Target, a bacterial DUF433 domain-containing protein (possibly one domain of it): MNMNPIIKHISVNPNVCFGKPCIHGTRIWVSLILDFLANGTTIQEILEEYPQLSMEDIYAVFAYGAEMSRQRYVELPFEVVA

Starting binder, a 124-residue nanobody: QVQLVESGGGLVQAGGSLRLSCAASERISSFGIMGWFRQAPGKEREFVAAILRLGGRTDYADSVKGRFTISRDNNKNTISLQMNSLKPEDTAVYYCAAGRVPYGDYSPEEYDHWGQGTQVTVSS

The two are predicted to dock like this:
């Protein structure tokens, strides 16, 4: 069973993100966004700092965290680097 | 043109302490990430510490956690690296670096501006 929001917004690419989950189309690590949120940075502050990100990207980060906390396999698409 | 100037390097015996400082030619609040890298002879430049604009978050390489502390002083427009319990393997040229926003990997590509470096030598 695949999580459609995660597939659309989170990807891996060894050449872009060192094989770590990133926001699709960017070099921004999912873990960085989670770290900001865990330390009290608001979603609004993140979106102002990273204008290329959308609310849908943030929701995908939350969905990814939820699936990982369930210890489920999450298949992420590879992003082609231009 | 942004300039970063490191100071505070030198020779110190193992177990000792040094404090590095980095002065910037523009307001450091304009950078989403600032930090320190180091490069020992024959090795690749490696991440040491970073301080982020958002939330004041700091992060450290595992090899220096608990011994090094990065800090920011907006009034002096500097960042600093307090290095305690120094070991000979900390011997390197230390570089100050600054970038617009972090990506999370702390690779050199996150940083747009670099200082010229200051030598730290730790003798046994």
């Amino acid at each position: 069973m695949n999580m459609n929001p995660i597939i659309k917004h989170i990807s891996v690419n060894p050449n872009v993100c060192f094989g770590k989950p990133c926001i699709h189309g960017t070099r921004i690590w999912v873990s960085l966004i989670l770290d900001f949120l865990a330390n009290g940075t608001t979603i609004q502050e993140i979106l102002e700092e990273y204008p290329q990100l959308s609310m849908e990207d943030i929701y995908a980060v939350f969905a990814y965290g939820a699936e990982m906390s369930r210890q489920r396999y999450v298949e992420l698409p590879f992003e082609v680097v231009a | 043109q942004v300039q970063l100037v490191e100071s505070g390097g030198g020779l110190v015996q193992a177990g000792g302490s040094l404090r590095l400082s980095c002065a910037a030619s523009e307001r450091i609040s304009s950078f989403g990430i600032m930090g320190w890298f180091r490069q020992a002879p024959g090795k690749e430049r490696e991440f040491v510490a970073a301080i982020l604009r958002l939330g004041g978050r700091t992060d450290y390489a595992d090899s220096v956690k608990g011994r090094f502390t990065i800090s920011r002083d907006n009034n002096k427009n500097t960042i600093s690296l307090q290095m305690n319990s120094l070991k000979p393997e900390d011997t390197a040229v230390y570089y100050c670096a600054a970038g617009r926003v972090p990506y999370g990997d702390y690779s050199p590509e996150e940083y747009d501006h670099w200082g010229q470096g200051t030598q730290v030598t730790v003798s046994s």

The site combined the target's helical residues L32, F36 and E49 with its loop residues R27, I28, W29, T41 and Y50. The binder's CDR2 lay against target D35, F36, T41 and E49, while CDR3 covered the stretch around R27 and reached F18, L32, E49 and Y50. Numbering is sequential along each chain, not by an antibody scheme. All structures and changes in binding were computed, not measured. Each variant was made from, and compared with, the best design so far.

## Variant 1: L54→N, G104→F

Binder L54 (CDR2) rested against target F36, T41 and E49, and G104 (CDR3) only grazed target W29 and L32. The binder with both mutations was a far weaker predicted hit. It could not be placed reliably. Asparagine may have been too polar beside F36, or phenylalanine too bulky for the glycine's place.

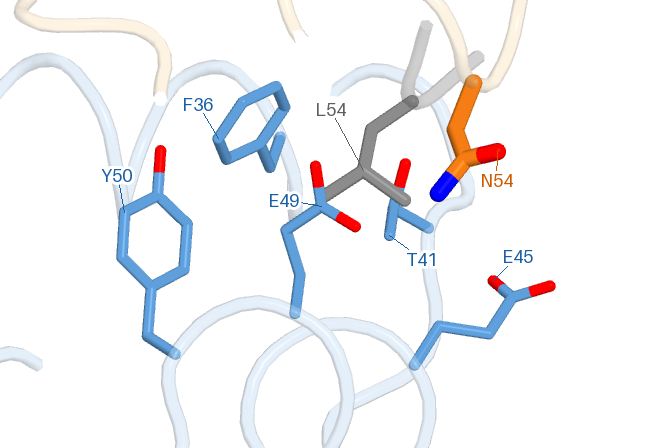
L54→N laid onto the earlier pose near target F36, T41 and E49, with the old side chain gray, the new one orange and target residues blue. These views use one predicted model apiece and draw its polar contacts as dashes; some don't hold up in repeat predictions, and the text doesn't count them.

## Variant 2: R53→W

Binder R53 (CDR2) formed a salt bridge with target E49. The predicted effect of R53→W on binding was about neutral, and arginine was retained. The binder adopted a different pose, with W53 against target F36, so aromatic contact may have offset the lost charge pair.

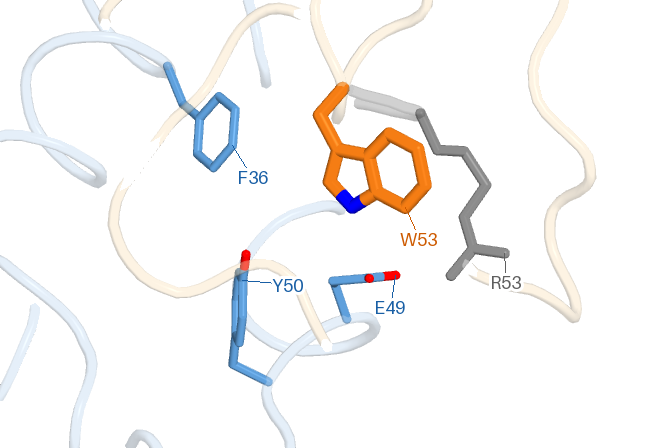
R53→W with target F36, E49 and Y50.

## Variant 3: V101→H, D105→V

In CDR3, binder V101 touched target E49 and Y50, while D105 touched F18 and W29 and formed a salt bridge with R27. Under these mutations, predicted affinity moved downward. No dependable pose emerged. Either the larger, more polar histidine or the loss of the aspartate could have been responsible.

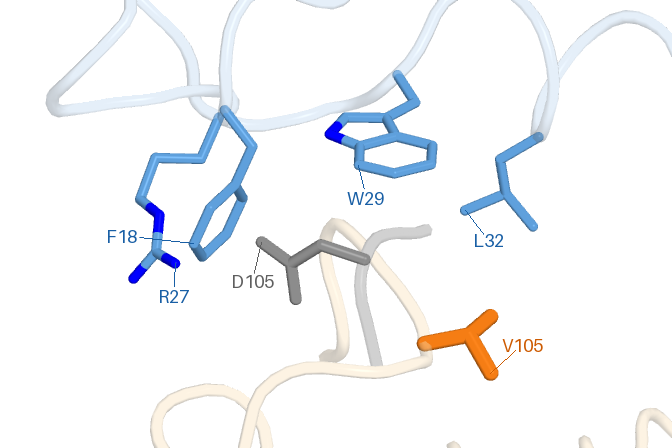
D105→V laid onto the earlier pose near target F18, R27 and W29.

## Variant 4: L54→R, P102→G

Binder L54 lay against target F36, T41 and E49; P102 (CDR3) contacted target L32 and made a backbone hydrogen bond with Y50. The net result was much poorer predicted binding, with no trustworthy pose. Arginine might pair with E49 but probably replaced leucine poorly beside F36, and glycine may have loosened CDR3.

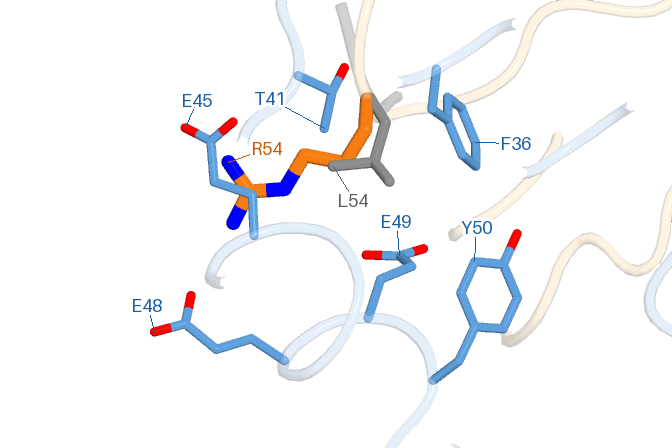
L54→R with target F36, T41, E45 and E49.

## Variant 5: L54→I, R57→P

Binder L54 covered target F36, T41 and E49, and R57 (CDR2) formed a salt bridge with target D35. This variant was predicted to be a far weaker hit. Its placement was uncertain. Isoleucine preserves leucine's size and hydrophobicity, so proline, which removes the charge and restricts the backbone, was the likelier cause.

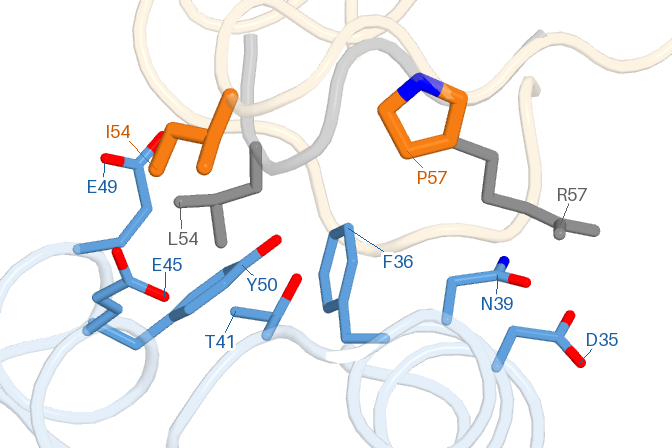
L54→I and R57→P laid onto the earlier pose near target D35, F36, T41 and E49.

## Variant 6: R100→P

Binder R100, in CDR3, had no stable contact with the target. The computed effect of R100→P was favorable for binding, and the variant became the best design so far. P100 made no stable contact either, leaving the gain unexplained by contacts. Proline may have steadied the loop just ahead of the interface residues.

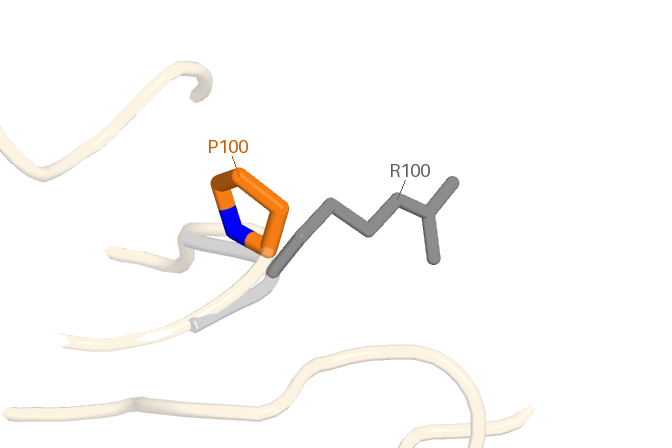
R100→P, with no target residue near enough to draw.

## Variant 7: D105→M

In the design carrying P100, binder D105 lay against target W29. Under D105→M, predicted affinity fell sharply, and the complex could not be modelled with confidence. Although methionine might seem suited to a tryptophan neighbor, the short, charged aspartate may have been needed for loop shape or for attraction to target R27.

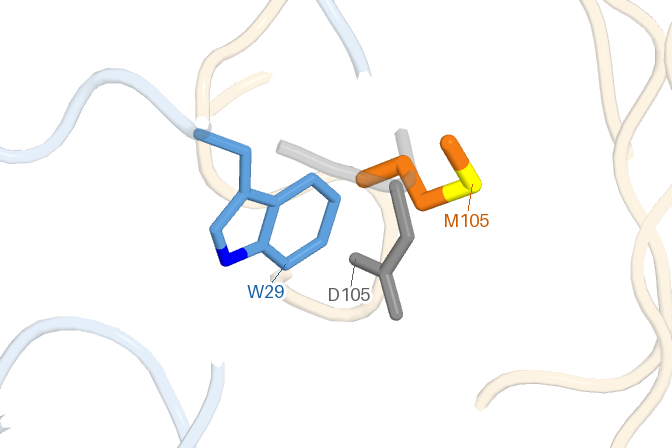
D105→M beside target W29.

## Variant 8: P102→Y, D105→M

Binder P102 touched target L32 and made a backbone hydrogen bond with Y50, while D105 contacted target W29. Overall, predicted binding was much poorer, again without a reliable pose. Because D105→M alone had produced a large loss, this result said little about tyrosine at 102.

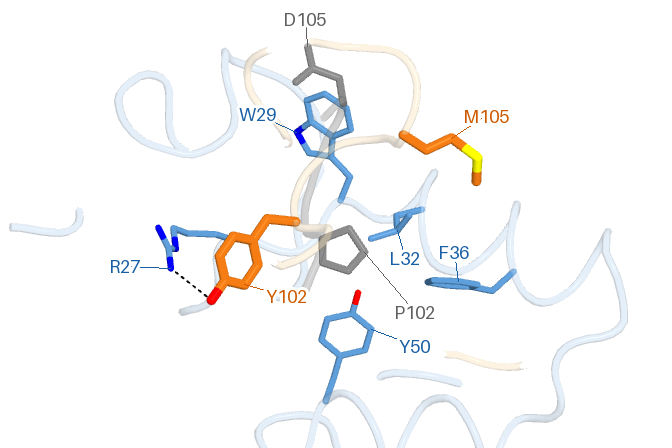
P102→Y and D105→M with target W29, L32, F36 and Y50.

## Variant 9: Y103→D

Binder Y103 (CDR3) lay against target R27 and I28, hydrogen-bonded to R27, and paired its backbone with that of W29. The binder with Y103→D was a far weaker predicted hit. Binder D103 and E110 both formed salt bridges with target R27, but the I28 contact and W29 bond disappeared, and binder P102 left target L32. Charge pairing apparently could not replace the ring's broad contact.

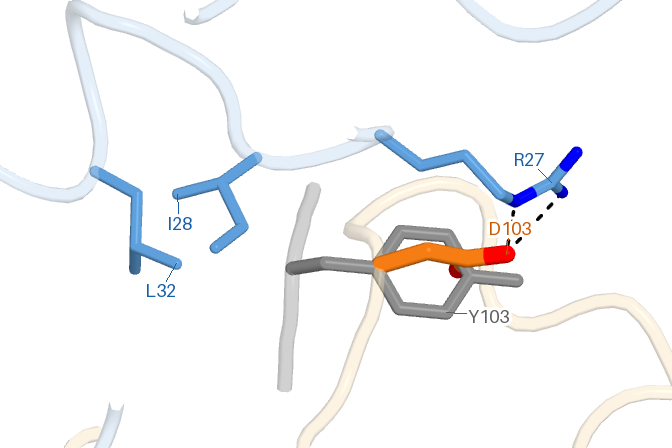
Y103→D with target R27, I28 and L32.

## Variant 10: L54→I, P102→Y

Binder L54 contacted target F36, T41, E45, I46 and E49; P102 touched target L32 and made a backbone hydrogen bond with Y50. The pair was favorable for predicted binding and was carried forward.

I54 kept the leucine's partners except E45, while Y102 kept the proline's and added target F36. Binder E110 gained a salt bridge with target R27, although binder R57 lost its bridge to D35, V101 its contact with E49, and Y103 its backbone bond to W29. Fuller coverage of the hydrophobic L32 and F36 surface plausibly outweighed these losses, but neither mutation was tested alone. Their earlier poor results now pointed more strongly to the accompanying R57→P and D105→M.

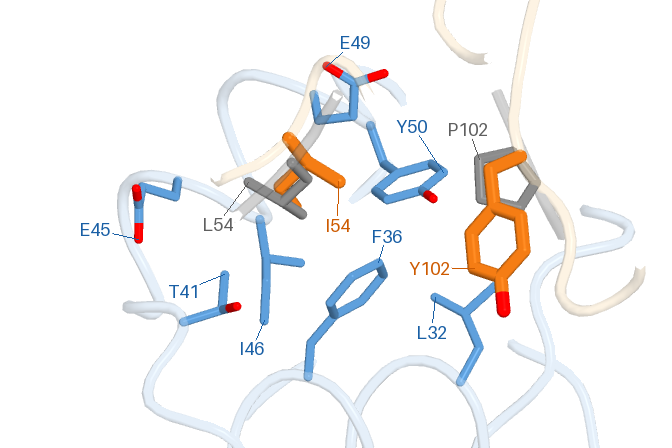
L54→I and P102→Y with target L32, F36, T41, I46, E49 and Y50.

## Variant 11: I33→L, R57→Y

Binder I33 (CDR1) had no persistent target contact. R57 now lay against target F36 and N39, hydrogen-bonding to T41 and the N39 backbone. Under these mutations, predicted affinity moved upward, giving a new best design so far. Y57 reproduced the arginine's interactions and L33 stayed off the target, so the contacts did not explain the gain. A stiffer aromatic side chain may have suited F36, or L33 may have acted indirectly.

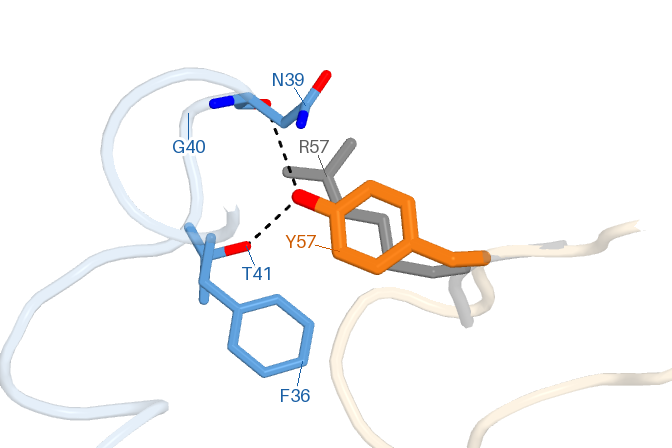
R57→Y with target F36, N39, G40 and T41.

## Variant 12: Y103→Q, G104→I

Binder Y103 rested on target R27 and I28, and G104 lightly brushed target W29 and L32. The outcome was much poorer predicted binding, with no credible placement. Glutamine removed the ring, while isoleucine added bulk where glycine may have allowed a tight turn; either could have unsettled CDR3.

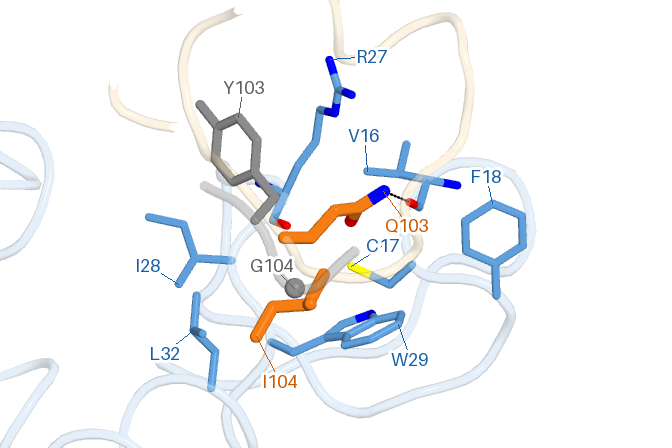
Y103→Q and G104→I with target R27, I28, W29 and L32.

## Variant 13: I54→S, Y103→W

Binder I54 sat against target F36, T41, I46 and E49, and Y103 against target R27 and I28. The doubly mutated binder was predicted to be a far weaker hit. Its pose was unresolved. Serine probably left the hydrophobic patch uncovered, and tryptophan may have been too large, but their effects could not be separated.

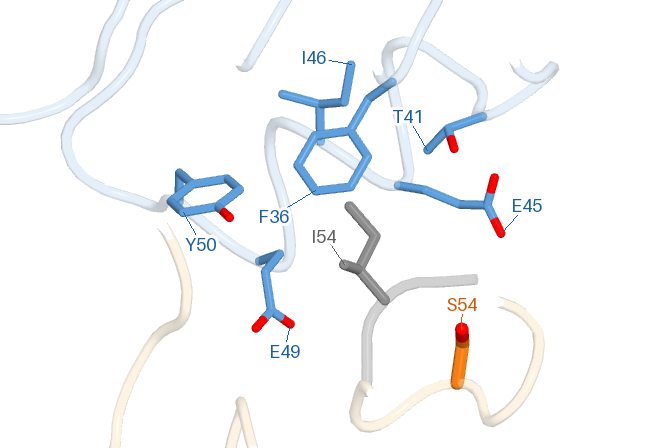
I54→S laid onto the earlier pose near target F36, T41, I46 and E49.

## Variant 14: Y102→V, Y103→D

Binder Y102 spanned target L32 and F36 and made a backbone hydrogen bond with Y50; Y103 contacted target R27 and I28. The predicted effect was strongly unfavorable for binding. V102 retained only the Y50 bond. D103 formed a salt bridge with target R27 and a backbone bond with I28, while binder Y57 lost its hydrogen bonds to N39 and T41. As in variant 9, polar interactions seemed a poor substitute for aromatic packing.

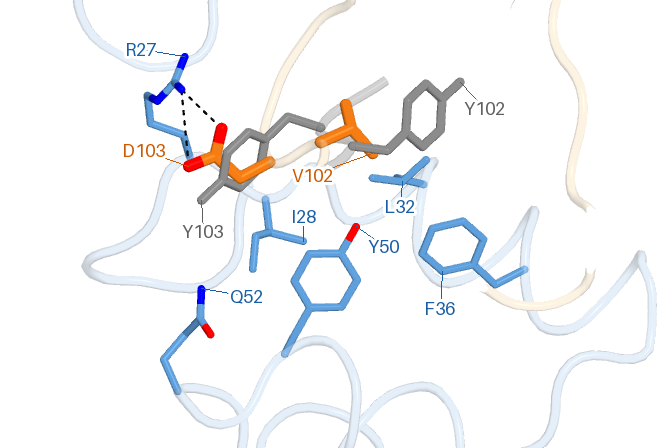
Y102→V and Y103→D with target R27, I28, L32, F36 and Y50.

## Variant 15: R53→G, Y102→L

Binder R53 paired with target E49, and Y102 contacted target L32, F36 and Y50. Under these mutations, computed affinity dropped steeply. The pose changed, leaving G53 in marginal contact with target F36 and L102 with no stable partner. Since R53→W had been tolerated, losing the salt bridge seemed an insufficient explanation; losing bulk at either position may have mattered more.

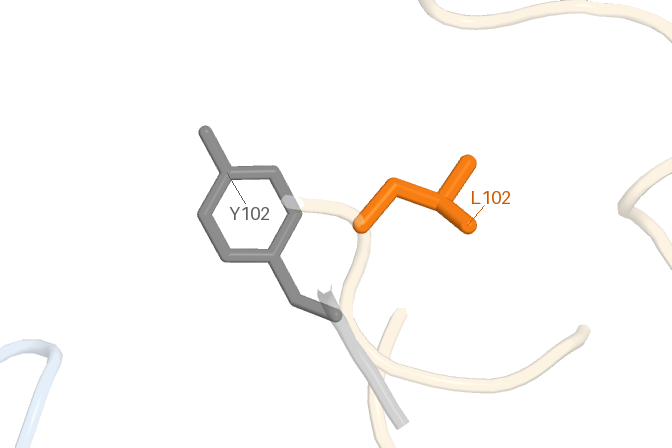
Y102→L, with the earlier binder laid onto the new pose and no target residue near enough to draw.

## Variant 16: D105→M

In the best design so far, binder D105 no longer had a stable target contact. The result of D105→M was much poorer predicted binding, and no convincing pose was found. Direct contacts could not explain this, which suggested that aspartate supported the conformation or charge of CDR3.

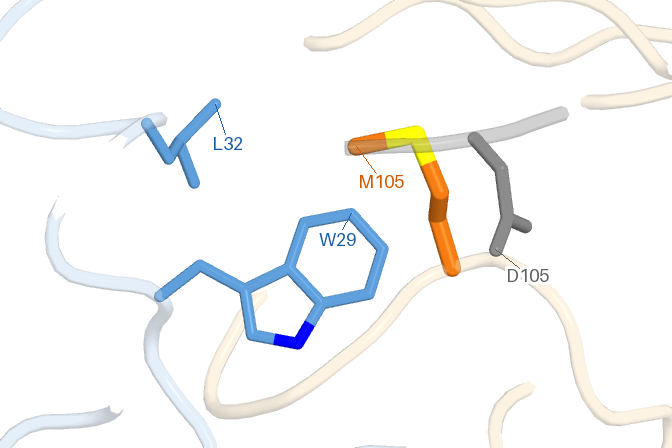
D105→M near target W29 and L32.

## Variant 17: I54→A, Y102→V

Binder I54 contacted target F36, T41, I46 and E49, and Y102 contacted target L32, F36 and Y50. With both mutations, the binder was a weaker predicted hit. A54 no longer reached T41 or I46, and V102 kept L32 and the Y50 bond but lost F36. Binder Y57 lost its hydrogen bonds while gaining contact with target D35, and binder Y103 and D105 re-engaged target W29. The smaller side chains probably covered the F36 region less completely.

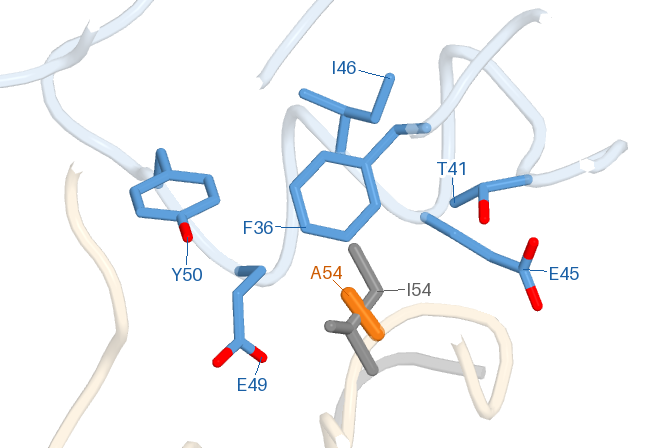
I54→A with target F36, T41, I46 and E49.

## What the predictions favored

The overall best design was variant 11, carrying I33→L, L54→I, R57→Y, R100→P and P102→Y: QVQLVESGGGLVQAGGSLRLSCAASERISSFGLMGWFRQAPGKEREFVAAILRIGGYTDYADSVKGRFTISRDNNKNTISLQMNSLKPEDTAVYYCAAGPVYYGDYSPEEYDHWGQGTQVTVSS

Its predicted binding was far better than that of the starting design, although the modelled interface was only moderately certain.

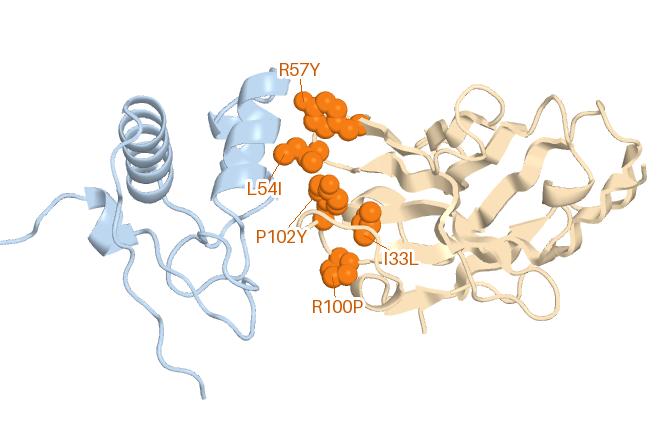
The final complex, with the target pale blue, the binder pale orange and side chains that differ from the start as orange spheres.

The predictions favored hydrophobic coverage of target F36, supplied by binder L52, I54, Y57 and Y102. Position 54 suited a branched aliphatic side chain reaching target T41 and I46. Tyrosine at 57 combined ring contact with hydrogen bonds to target N39 and T41, and tyrosine at 102 spanned target L32 and F36 while keeping the backbone bond to Y50. Binder V101 lay against target E49 and Y50, and Y103 against R27 and I28. Salt bridges joined binder R53 to target E49 and binder E110 to target R27, though the former appeared replaceable. Away from direct contact, proline at 100 was favored, as was keeping aspartate at 105.

The clearest substitutions to avoid, according to the predictions, were aspartate at 103 and methionine at 105. Small or polar residues at 54, proline at 57, glycine, valine or leucine at 102, and bulky residues at 104 also accompanied predicted losses, but only in paired mutations, so those cautions were less certain.